# Fitting a minibinder to a Knr4/Smi1-like domain

The surface this binder covers is rich in acidic side chains, with aromatic residues and glycine-containing loops between them. It belongs to a Knr4/Smi1-like domain-containing protein from Actinomycetes.

Target sequence: MTTPSTMTVVEWRAFLTDYNARHINSDEVREAIEEGRQVISEERLEAGWAGAEPASEEAIVAAEERLGVRLPPSYRNFLRVSDGWQDIGFVDLFQVGDIGWFADLCADLMEAWSEPEVFGEHFPMLKRSLLIGDDDGGSGCYWLLHADSMGENGEWTAYEWWPGDGDDPTLYSDFTAMAREAVRSQGD

The 66-residue starting binder: SRRERYRPDRRDKQIEFLRKLMDWAAERGDEFGDFIVEVQLEILLRNGFTEEEIQRFREEYRRRRR

In silico complex, binder last:
């Protein structure tokens, strides 16, 4: 049974195709590259697609087995369209083979931010979050999915976190909601 | 839009947080506190602060740490 908020593979393909058409040749991307920030690789610019080939079911299942979870449907459906993405919001989204627990991938930040006096109310969430993308350009932005937040529809809370700001992360009901807001705000 | 990640309000916010960490770390007085300050300094460097600015922050922390 699908939920009202779960974006299907067909809907993801439409959404990403529309976003890509507006974004990949935009003044914003061109100006970033002229400033020396290669936000979309030359290879993907030549292909006309900021994403990648779809992840196979086998690749997704392998990641789920490695991580000990079943990935939330909206993120899983995204992966069936594109195994990662360059330049959405402030991040690049990883290939499914490269996602991992924040505590494993960013152990130094996890250690630093484990102190209750500094990050007390967010530490339990971080311990059970998958890192699915970051800002390889040095801004320190992370996109995360909170595995212990699963509702009846199978979706997890998604969030954007800027660890250097000292503020709470920005929470979204699921990955679709986070991706939609990122695309909407880039159009401003 | 990504040009705006280095906006003045984000920069000021990150400096304010760094200084809260410095005070907390100085009161704590141990290597773990020093580590947290260095992690924040590395984040600031990645967010576009210059190495010169980072060194000035290090000097500020050393004074608090003494």
């Amino acid at each position: 049974m699908t939920t009202p908020s779960t974006m299907t593979v067909v809907e993801w393909r439409a959404f990403l195709t529309d976003y890509n058409a507006r974004h990949i040749n935009s003044d914003e991307v061109r100006e970033a590259i002229e400033e020396g920030r290669q936000v979309i690789s030359e290879e993907r610019l030549e292909a006309g697609w900021a994403g990648a080939e779809p992840a196979s079911e086998e690749a997704i299942v392998a990641a789920e087995e490695r991580l000990g979870v079943r990935l939330p449907p909206s993120y899983r459906n995204f992966l069936r369209v594109s195994d990662g993405w360059q330049d959405i919001g402030f991040v690049d989204l990883f290939q499914v083979g490269d996602i991992g627990w924040f505590a494993d991938l960013c152990a130094d930040l996890m250690e630093a931010w484990s102190e209750p006096e500094v990050f007390g109310e967010h530490f339990p969430m971080l311990k059970r979050s998958l890192l699915i993308g970051d800002d390889d350009g040095g801004s320190g932005c992370y996109w995360l999915l909170h595995a212990d937040s699963m509702g009846e529809n199978g979706e997890w809370t998604a969030y954007e976190w800027w660890p250097g700001d000292g503020d709470d992360p920005t929470l979204y009901s699921d990955f679709t909601a986070m991706a939609r807001e990122a695309v909407r705000s880039q159009g401003d | 839009s990504r040009r705006e990640r280095y906006r003045p309000d984000r920069r000021d916010k990150q400096i304010e947080f760094l200084r809260k960490l410095m005070d907390w770390a100085a009161e704590r007085g141990d290597e773990f506190g020093d580590f947290i300050v260095e992690v924040q300094l590395e984040i600031l460097l990645r967010n576009g602060f210059t190495e010169e600015e980072i060194q000035r922050f290090r000097e500020e922390y050393r004074r608090r740490r003494r």

The binder's first helix runs from the target's E28, D87 and F90, past W162 and D165, to V118 and F119. Its second helix lies against target A112, W113 and P163.

All structures and binding effects here are computed predictions, not laboratory measurements. Each mutant is compared with the parent sequence, the best design up to that point.

## 1. What do F17Y, W24F, Q40K and I43V do together?

They are predicted to diminish binding sharply, and the mutant cannot be placed reliably on the target. In the parent, F17 rests against target V118 and F119, W24 hydrogen-bonds to target E117, Q40 bonds to the target's G164 backbone, and I43 touches target W113 and P163. With all of these altered, no single mutation can be blamed.

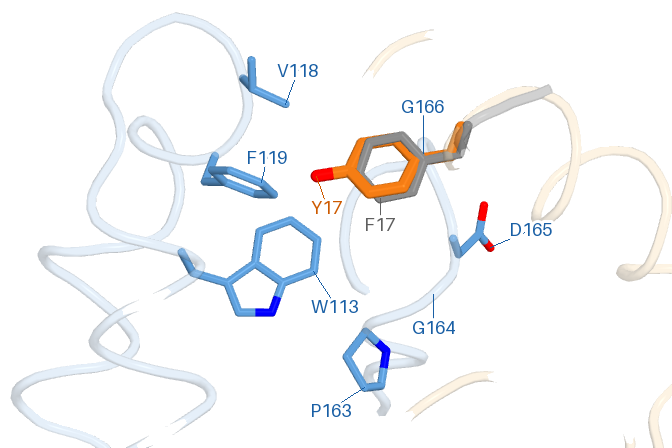
F17Y near target W113, V118, F119 and D165, with the old side chain gray, the new one orange and target residues blue. Only one of the repeated predictions is pictured each time, with dashes for its possible hydrogen bonds; only those that persist from model to model count as bonds in the text.

## 2. How do K20R and Q40K fare?

This pair is predicted to be very damaging. Again, no dependable pose emerges. Binder K20 has no lasting target contact, so suspicion falls on Q40K, shared with the previous mutant. Lysine may be a poor substitute for a neutral amide against the target's G164 backbone, although it is never tested alone.

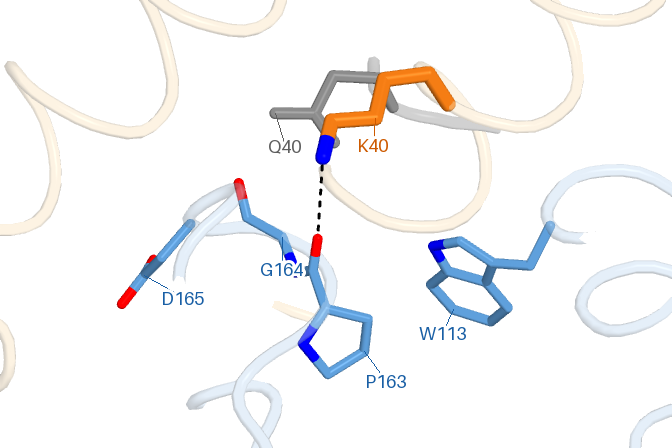
Q40K with target W113, P163, G164 and D165.

## 3. What happens with L21V?

The modelled interface deteriorates. Leucine only grazes target V118, while valine sits against target F119. Elsewhere, binder I36 gains contact with F119, but Q14 stops packing against target G164 and W24 loses its bond to target E117. The shorter, β-branched valine, which is less suited to helices, may shift how the binder sits.

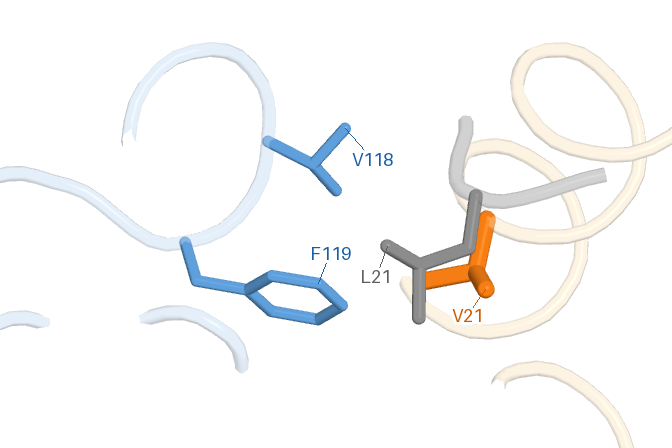
L21V beside target V118 and F119.

## 4. Does R5L change anything?

R5L is predicted to be neutral. Arginine lies against target F90 but also near the like-charged target R37, whereas leucine makes no consistent contact. Relief from repulsion may offset the lost packing and the loss of binder W24's hydrogen bond. The parent stays.

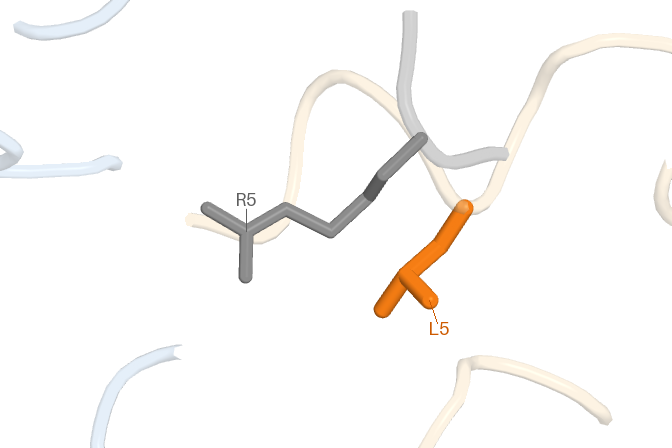
R5L, with the old binder laid onto the new pose and no target residue near enough to draw.

## 5. What comes of R3E, Y6W, R10L and V39A?

The combination is predicted to be strongly deleterious, leaving the binder's position uncertain. In the parent, R3 forms salt bridges with target E31 and E35, and R10 with target D165. Reversing one charge and removing the other plausibly suits this acidic surface poorly. Enlarging binder Y6, or trimming binder V39 where it meets target A112, could also contribute.

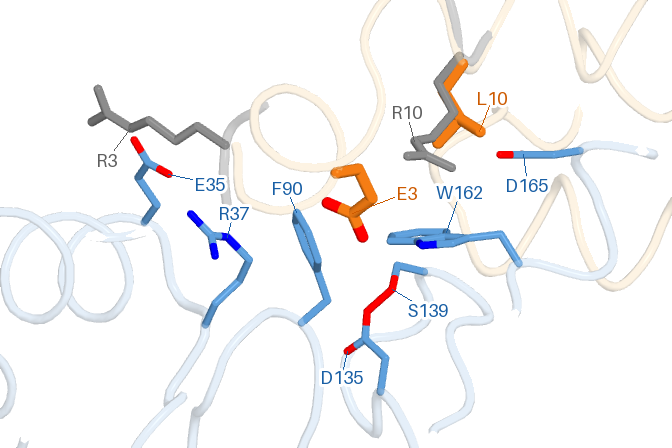
R3E and R10L laid onto the earlier design's pose, with target E35, R37, F90, W162 and D165.

## 6. What is the effect of R7Y with R10H?

Together they are predicted to boost binding, and both enter the parent sequence. Binder R7 has no persistent partner, but tyrosine there packs against target F90. H10 keeps arginine's contacts with target W162 and D165, trading the salt bridge for a hydrogen bond. Rings may suit this aromatic patch, though the two mutations' contributions cannot be separated.

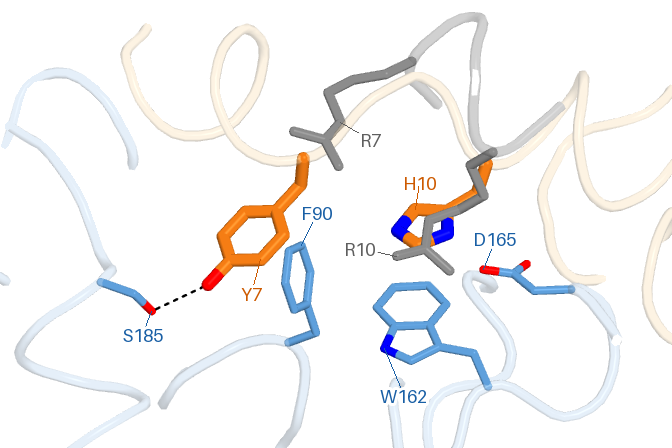
R10H and R7Y with target F90, W162, D165 and S185.

## 7. Does P8E matter?

Yes, P8E is predicted to be beneficial, and it is carried forward. Neither residue holds a contact with the target, so the effect is probably indirect. Proline lacks the backbone NH that helical hydrogen bonding needs, and glutamate may let the first helix settle better. Consistent with that, binder R3 gains a salt bridge to target D87 and packing against target E28 and A32.

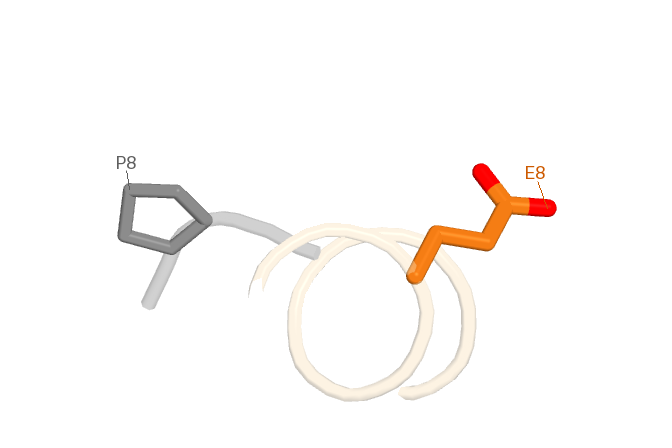
P8E, with the old binder overlaid on the new pose and no target residue close enough to show.

## 8. How does the binder respond to R3M, E4F, F17H and R46K?

Predicted binding falls steeply, with no trustworthy pose to inspect. The mutations remove the charges behind R3's salt bridges to target E28 and D87 and E4's to target R37. They also put a more polar ring where F17 meets target F119. Any of these could matter, while binder R46 has no stable contact to lose.

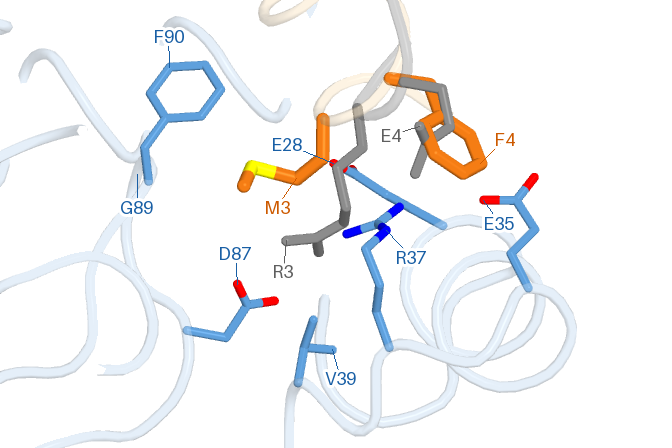
R3M and E4F among target E28, E35, R37, D87 and F90.

## 9. Where do Y6A, Q14N, L21R and R46G lead?

The modelled interface improves, and all four join the parent sequence. Where leucine touched target V118, R21 lies along target W113 and F119 and hydrogen-bonds to the target's A112 backbone. Arginine offers both a long packing surface and a hydrogen-bonding tip. N14 keeps glutamine's bond to target D165 and adds one to the neighbouring G164 backbone.

A6 retains contact with target F90 but gives up W162, and G46 only skims the target. Binder S1 and R2 also gain backbone hydrogen bonds to target E35 and E28, respectively. The new bonds may explain the gain, but no mutation is isolated.

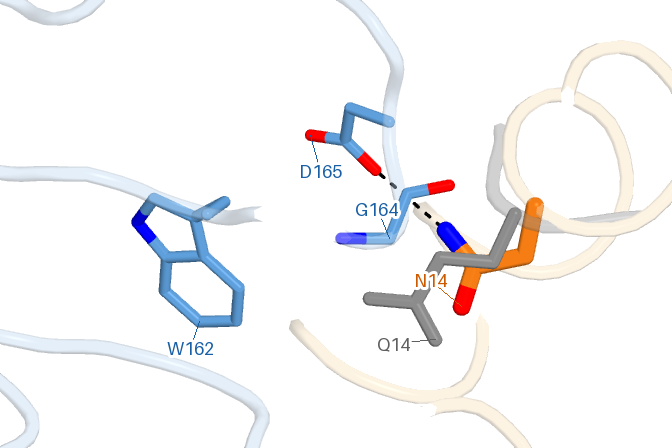
Q14N beside target W162, G164 and D165.

## 10. What difference does K20I make?

K20I is predicted to be tolerated, without any gain, so lysine stays. It merely brushes target F119, and isoleucine finds no regular partner. Binder R21's packing on target A112 and binder R28's salt bridge to target E115 disappear with little apparent cost.

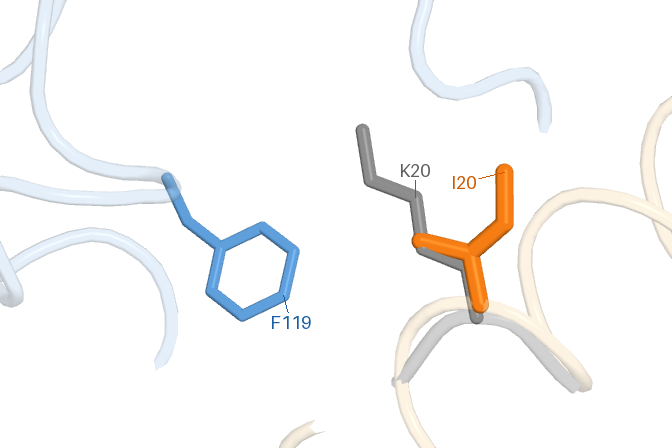
K20I near target F119.

## 11. What follows from R3I, H10K, F32Y and Q40N?

These mutations are predicted to be highly damaging. The binder adopts a different pose, with Y32 against target W49 and P54 and N40 bonded to the target's A47 backbone. Gone are R3's salt bridges to target D87 and D92, H10's contacts with target W162 and D165, and Q40's bond to the target's P163 backbone. Losing these together may be what dislodges it.

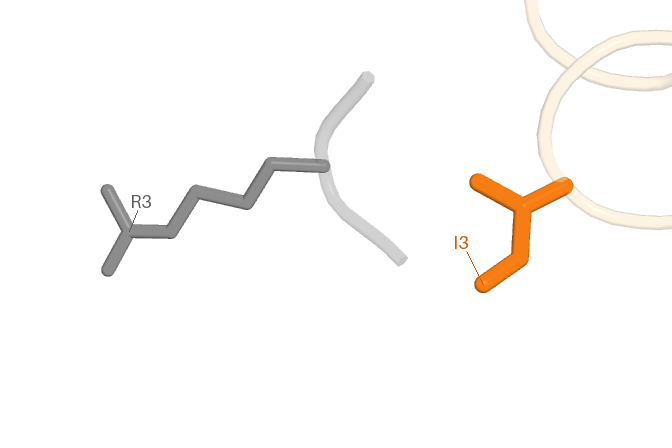
R3I, with the old binder placed on the new pose and no target residue within drawing range.

## 12. How do K13N, N14R, W24H and F35H play out?

They are predicted to diminish binding. R14 forms a salt bridge with target D165 but lacks asparagine's bond to the G164 backbone, and N13 loses lysine's salt bridge to target D167. H24 and H35 hydrogen-bond to target E115 and E111, respectively, yet H35 no longer packs against target D108 and A112. The new polar contacts seem not to repay the losses.

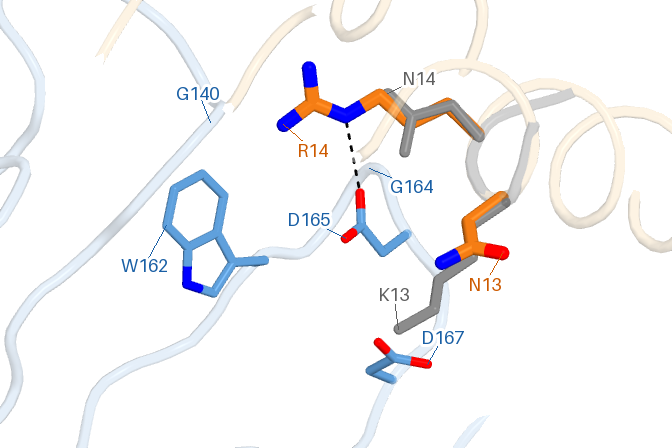
N14R and K13N with target W162, G164, D165 and D167.

## 13. What about S1H and R3H?

The pair is predicted to be deleterious. H1 loses serine's hydrogen bonds to target E35. H3 touches target F90 and D135 but lacks arginine's salt bridges to target D87 and D92 and its bond to the target's V91 backbone. Shorter and mostly uncharged, histidine is probably a poor replacement there, though S1H may share the blame.

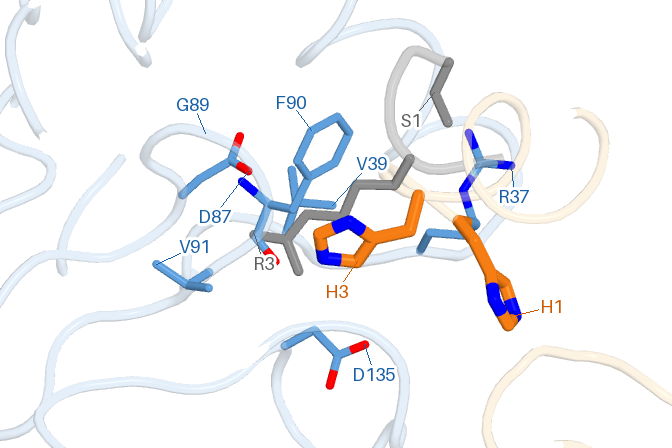
R3H and S1H with target R37, D87, F90, V91 and D135.

## 14. How does S1D compare?

Predicted binding is essentially unchanged, and serine is kept. Aspartate still touches target A32 and exchanges the hydrogen bonds to target E35 for a salt bridge with target R37. This looks like an even trade between oppositely charged neighbours.

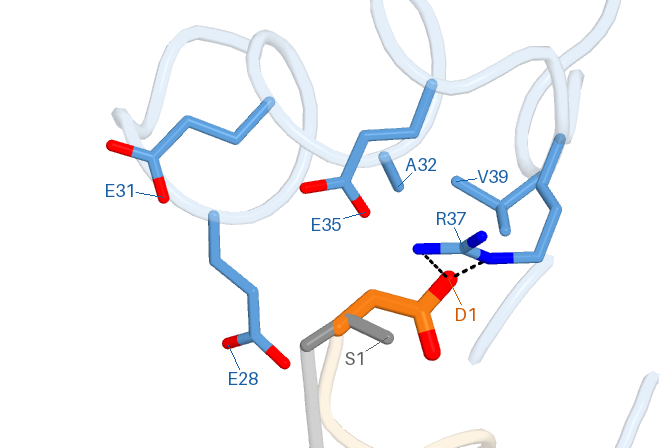
S1D near target A32, E35 and R37.

## 15. What results from E4Y, N14A, R21K and F32S?

The modelled interface deteriorates badly. A14 cannot make asparagine's hydrogen bonds to target G164 and D165. K21 still lies on target W113 and F119 but loses the bond to the A112 backbone. S32 gives up packing against target E111, Y4 finds no partner, and the backbone bonds from binder S1 and R2 vanish. The lost hydrogen bonds are a plausible cause, though each mutation's share is unknown.

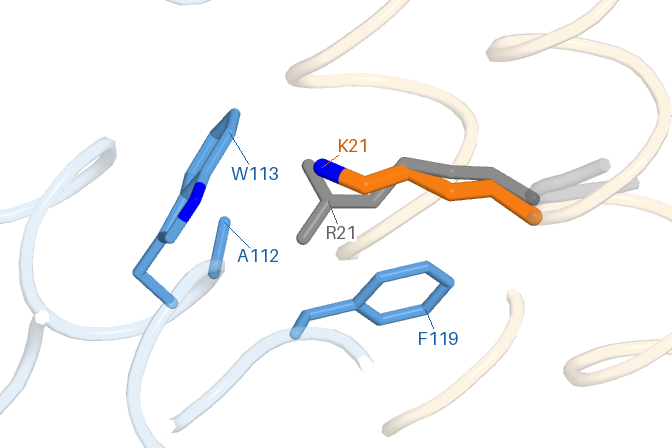
R21K with target A112, W113 and F119.

## What this target wants

The best design is mutant 9, carrying Y6A, R7Y, P8E, R10H, Q14N, L21R and R46G. Its modelled interface is confident and far better than the starting one.

Final sequence: SRRERAYEDHRDKNIEFLRKRMDWAAERGDEFGDFIVEVQLEILLGNGFTEEEIQRFREEYRRRRR

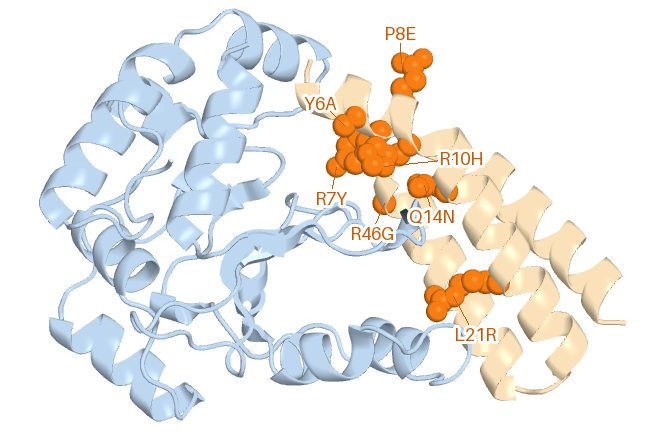
The final complex, with the target pale blue, the binder pale orange and side chains that differ from the start as orange spheres.

The predictions favor arginine at binder position 3, reaching target D87 and D92. Every mutant replacing it fares worse, though all carry other mutations. Around target W162 and D165, they favor the rings of Y7 and H10 and the short amide of N14, with K13 pairing with target D167.

Further along, the favored design sets F17, R21 and W24 against target F119, and hydrophobic F35, I36, V39 and I43 over target A112 and W113. N14, R21 and Q40 all hydrogen-bond to the target's backbone, so reach and geometry appear to matter alongside charge.

Binder positions 1, 5 and 20 accept the substitutions tried singly. The models argue against proline at position 8 and valine at 21 and, less directly, against replacing Q40 or exchanging the aromatic packing residues for smaller polar ones.